# Side-chain swaps in a nanobody against an Aureoumbra lagunensis lipocalin-domain protein

The target is the lipocalin/cytosolic fatty-acid binding domain-containing protein from Aureoumbra lagunensis.

Target sequence: MSDPSYIIGTWRSVAHDGEMDKFFTERGIPFPIRKILTLMADHGEVIFEIKNNELVETEVGTFKNTVKEGRPLDGTKVPFVAPDGVKGMTYYEFSDGMIKIIEVVTEDDQVIHEFKQEGDKVIRKISNSKSGTFFTITLARK

Starting nanobody (VHH), numbered sequentially along the chain: EVQLVESGGGVVQPGGSLRLSCVASRITVSDDIMAWYRQTPGNQRDWLATIIPDGTIFYADSVKGRFTVSRDNAKNTVYLQMNSLRPEDTALYYCRDFLDNYWGQGTLVTVSS

Every binding outcome here is computed from predicted structures, and nothing is measured.

## 1. D32P

D32P appears to impair predicted binding to the target. In the starting design, D32 in the binder's CDR1 forms a salt bridge with K64 on a target loop. Proline removes the negative charge and restricts the backbone, and either could be responsible. The mutant cannot be placed reliably on the target, so the starting design remains the parent sequence.

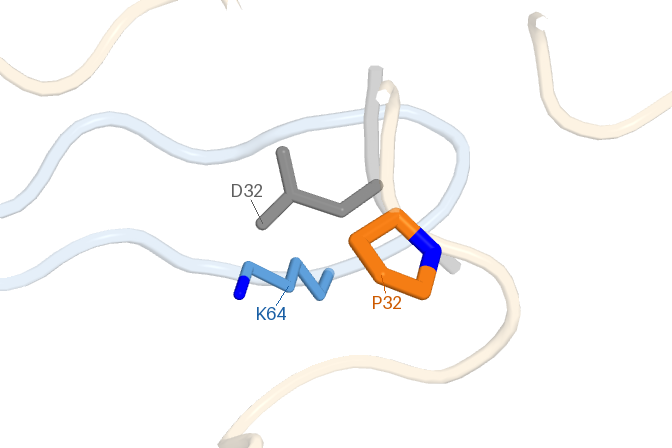
D32P laid onto the earlier design's pose near target K64, with the old side chain gray, the new one orange and the target blue. Here and below, any dashes link polar atoms that lie close in one sampled model; the discussion ignores those that don't recur across predictions.

## 2. N101I

With N101I introduced, the binder's predicted affinity for the target falls. N101 in CDR3 hydrogen-bonds to the backbone of target V81, which lies in a strand. The mutant's position on the target is uncertain, but an isoleucine side chain cannot form hydrogen bonds, so losing the amide is a likely cause.

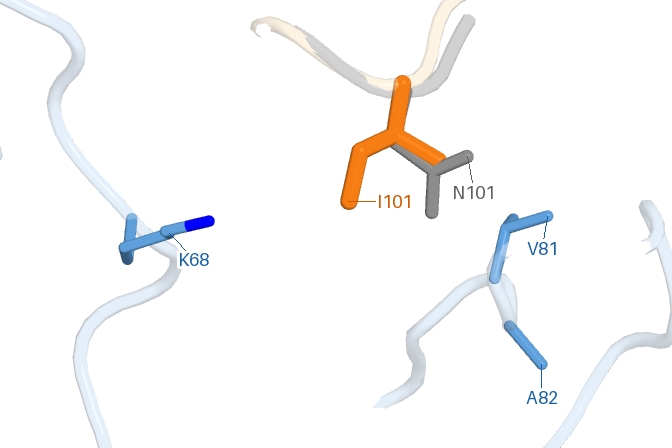
N101I with target K68, V81 and A82.

## 3. L99F

Modelling L99F suggests poorer binding to the target. L99 in CDR3 rests against target K64. Phenylalanine is also hydrophobic, but its broad, rigid ring may not fit where leucine does. No dependable pose emerges to check this against.

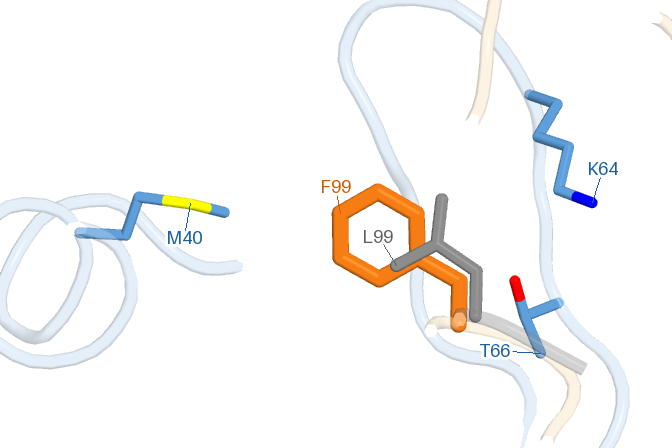
L99F alongside target M40, K64 and T66.

## 4. D100R

The computed result for D100R is weaker binding to the target. D100 in CDR3 pairs with target K64 through a salt bridge. Arginine reverses the charge and would probably repel that lysine, although the modelled complex is too uncertain to show its contacts.

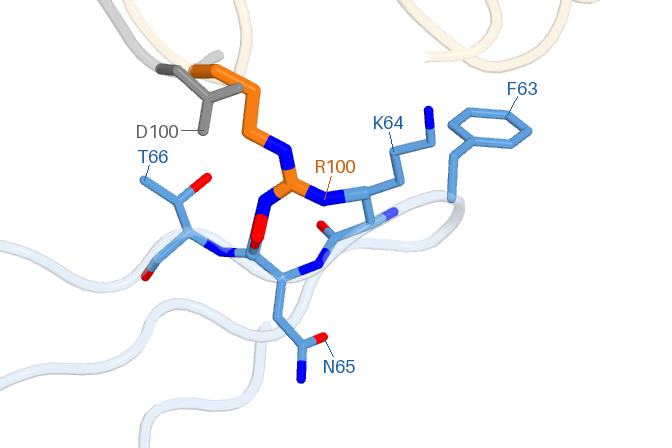
D100R with target F63, K64, N65 and T66.

## 5. D32S

D32S is predicted to impair binding to the target. Serine is small, polar and easier on the backbone than proline, yet this mutant also lacks a reliable placement. Both swaps at binder position 32 remove the carboxylate that pairs with target K64, which points to the charge as the useful feature. The parent sequence is still the starting design.

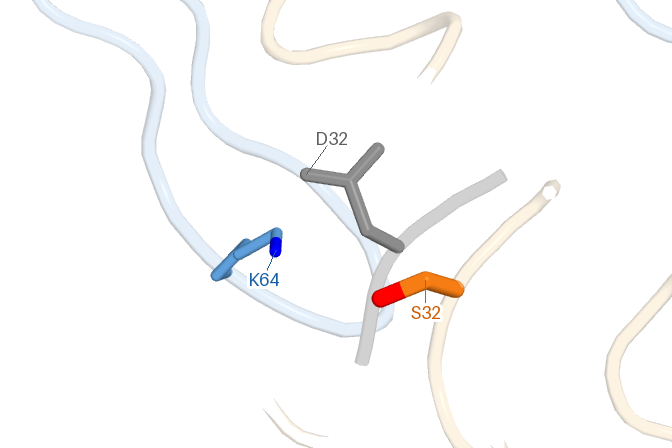
D32S beside target K64.

## 6. I27F

With I27F in place, modelled affinity for the target rises. This CDR1 position only grazes target K64, whether it holds isoleucine or phenylalanine, so its own contacts do not explain the gain. Elsewhere, binder N101 adds a hydrogen bond to the backbone of target A82, possibly because the loops settle differently. I27F enters the parent sequence.

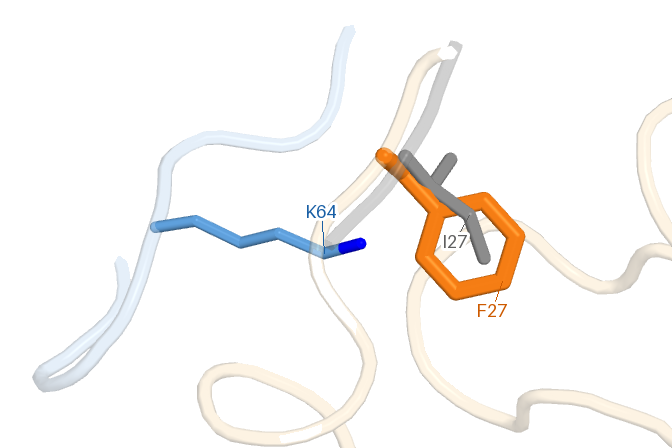
I27F near target K64.

## 7. P53L

The prediction for P53L suggests poorer binding to the target. P53 in CDR2 lies against target F63, and leucine keeps that contact. Binder D100 even gains a hydrogen bond to target T66, so the contacts leave the decline unexplained. Proline's rigidity may help shape CDR2, and it stays in the parent sequence.

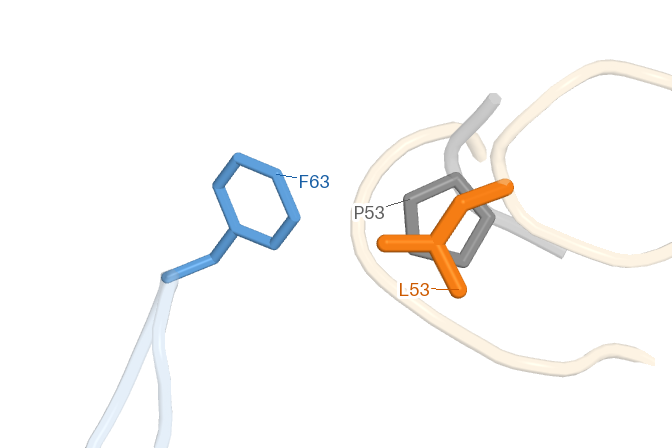
P53L next to target F63.

## 8. L99M

Computed binding to the target is weaker for L99M. In the parent sequence, binder L99 packs against target K64 and makes a backbone hydrogen bond to target T66. Methionine keeps the packing but loses the bond, while binder D31 picks up target F63 and binder D100 hydrogen-bonds to target T66.

These gains do not compensate. Since phenylalanine also fares worse, leucine's compact, branched shape may matter more than hydrophobicity alone.

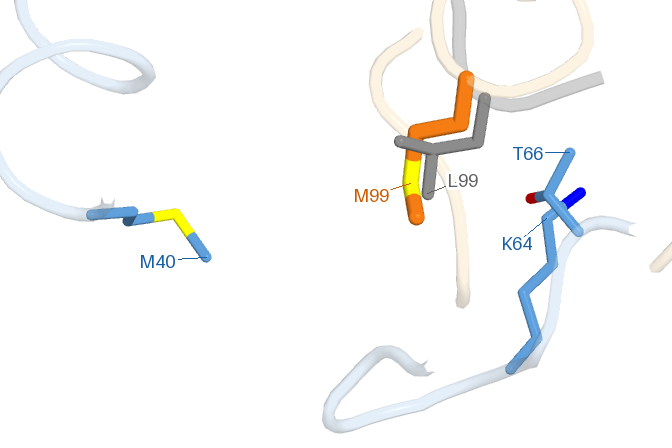
L99M with target M40, K64 and T66.

## 9. T50L

T50L appears to improve modelled binding to the target. T50 in CDR2 contacts target I33, whereas leucine reaches both P32 and I33 on the target's helix. A longer, fully nonpolar side chain plausibly covers this hydrophobic patch better than threonine with its hydroxyl. The parent sequence now carries I27F and T50L.

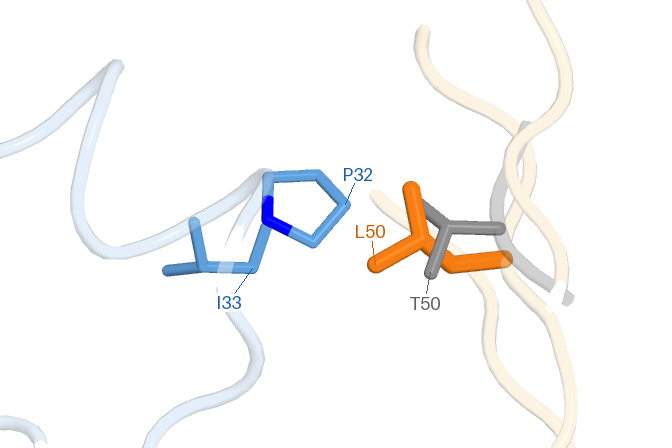
T50L beside target P32 and I33.

## 10. R96N

With R96N introduced, predicted affinity for the target rises sharply. R96 in CDR3 leans on target P83 and hydrogen-bonds to its backbone, while asparagine makes no lasting contact with the target. Elsewhere, binder D31 now meets target F63, and binder F98 regains the contact with target L37 seen in the starting design.

One reading is that the long, charged arginine hinders the fit of the wider interface, at a cost greater than its own contacts repay. R96N joins I27F and T50L in the parent sequence.

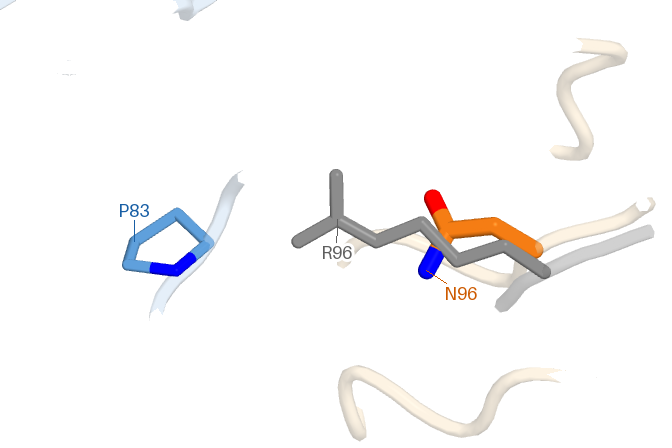
R96N near target P83.

## 11. F98S

Modelling F98S suggests much poorer binding to the target. The ring of F98 in CDR3 sits against the helical target residues I33 and L37. Serine only brushes target I33, and binder D31 also loses its contact with target F63. A small polar side chain probably leaves this hydrophobic surface uncovered, and the swap is dropped.

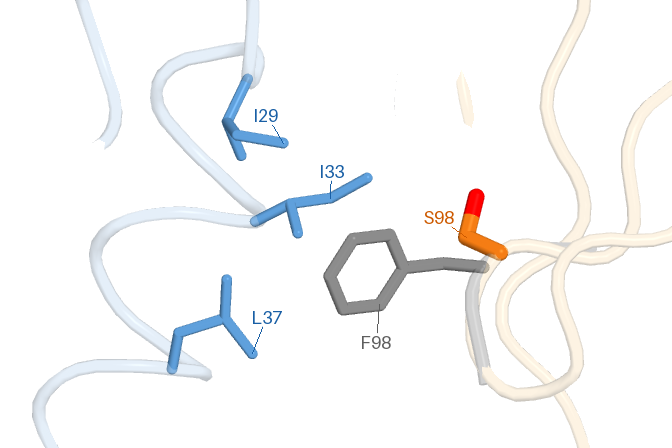
F98S with target I29, I33 and L37.

## 12. F27Y

For F27Y, the computed outcome is weaker binding to the target. Both rings at this CDR1 position make only glancing contact with target K64, so the contacts offer no explanation. Tyrosine's added hydroxyl may be poorly accommodated within the binder's own loop. F27 stays.

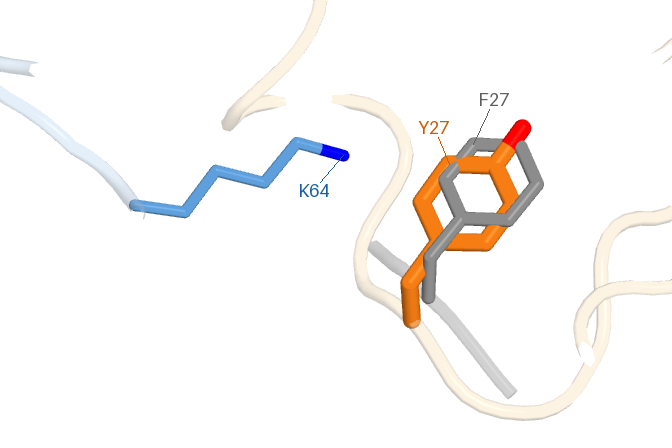
F27Y near target K64.

## 13. L50T

L50T is expected to impair binding to the target. Leucine in CDR2 packs against target P32 and I33, and the restored threonine hardly reaches either. Binder L99 recovers its backbone hydrogen bond to target T66, but that is not enough. This reversal supports the value of L50 even with R96N present.

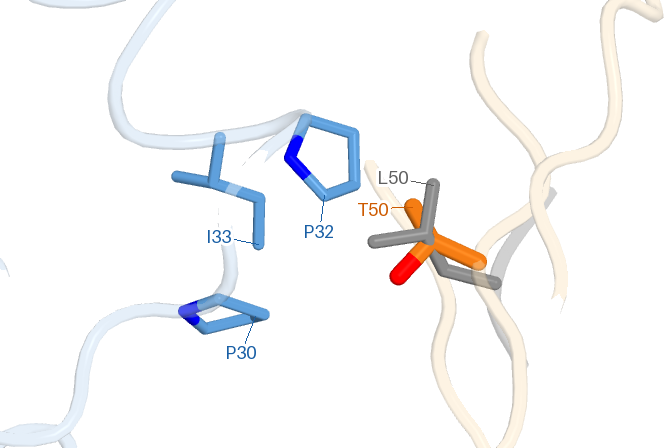
L50T alongside target P30, P32 and I33.

## 14. N101V

With N101V in place, computed affinity for the target falls steeply. In the parent sequence, binder N101 hydrogen-bonds to the backbone of target V81 and A82. Valine, like isoleucine before it, leaves the complex without a trustworthy pose. Both side chains are branched and nonpolar, and presumably cannot satisfy the strand's polar backbone groups.

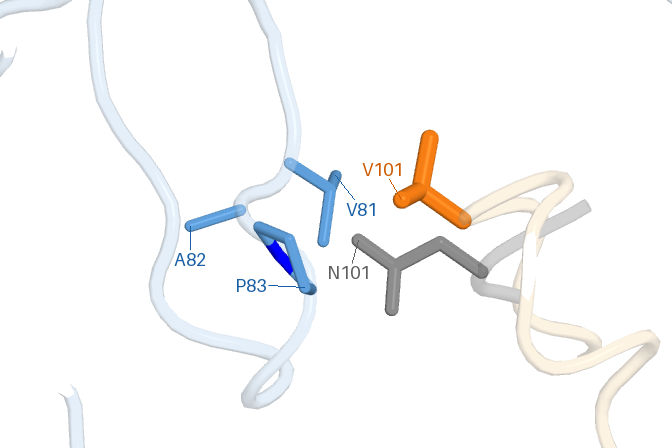
N101V with target V81, A82 and P83.

## 15. L50F

The prediction for L50F suggests far poorer binding to the target. Phenylalanine in CDR2 contacts target P32 and I33, as leucine does, so its partners alone do not account for the drop. Taken with the threonine results, this hints at a size optimum, with threonine too short and the aromatic ring too bulky. The parent sequence keeps L50.

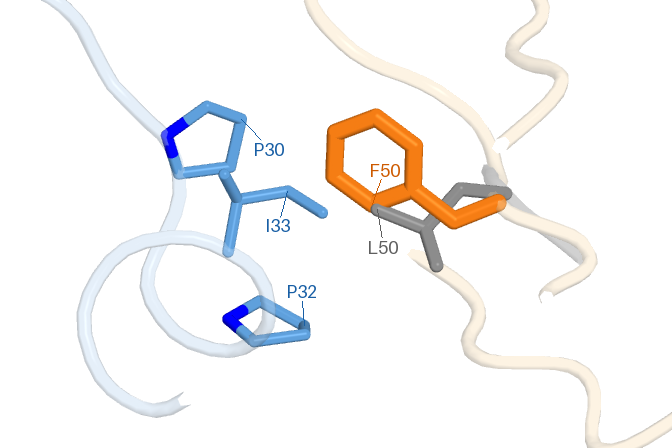
L50F beside target P30, P32 and I33.

## 16. N101Q

Computed binding to the target is weaker with N101Q. Glutamine retains an amide in CDR3, but it rests against target P83 instead of hydrogen-bonding to the backbone of target V81 and A82. Its extra methylene probably carries the amide out of position, so length seems to matter as well as polarity. The swap is not kept.

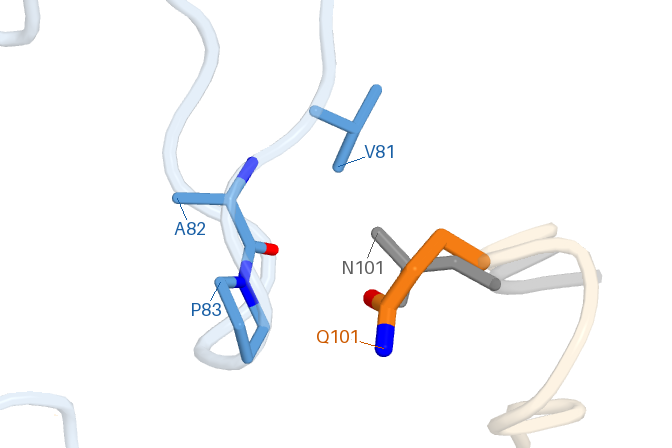
N101Q near target V81, A82 and P83.

## The resulting design

The best design overall carries I27F, T50L and R96N. It is predicted to bind far better than the starting nanobody, and its interface is modelled with confidence.

Final sequence: EVQLVESGGGVVQPGGSLRLSCVASRFTVSDDIMAWYRQTPGNQRDWLALIIPDGTIFYADSVKGRFTVSRDNAKNTVYLQMNSLRPEDTALYYCNDFLDNYWGQGTLVTVSS

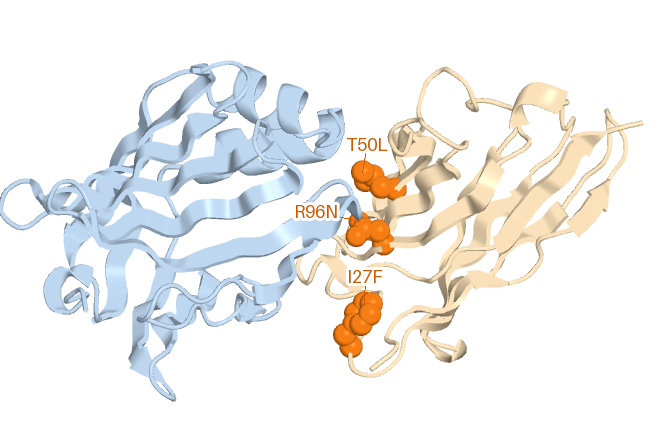
The whole final complex, with the target pale blue, the binder pale orange and the side chains changed by I27F, T50L and R96N as orange spheres.

## What this target wants from a binder

On the target's helical patch of P32, I33 and L37, the predictions favor well-fitted hydrophobic side chains: leucine at binder position 50 and phenylalanine at 98. Binder I33, W47 and F58 also pack in this region, though no swap tests them.

Around target K64, they favor acidic partners, with aspartate at binder positions 32 and 100 and leucine packing at 99. Binder D97, also untested, adds a salt bridge to that lysine in the final model. Against neighboring target F63, proline is preferred to leucine at binder position 53.

The backbone of target V81 and A82 is best served by asparagine at binder position 101. Phenylalanine at binder position 27 and asparagine at 96 are favored too, probably for indirect reasons, since they make little or no contact with the target.

In the binder, the predictions argue against removing or reversing the charges at 32 and 100, putting serine at 98 or restoring arginine at 96. They also disfavor threonine or phenylalanine at 50 and nonpolar side chains at 101. Even the conservative swaps F27Y, L99M and N101Q weaken predicted binding, so shape and reach appear to matter alongside chemical class.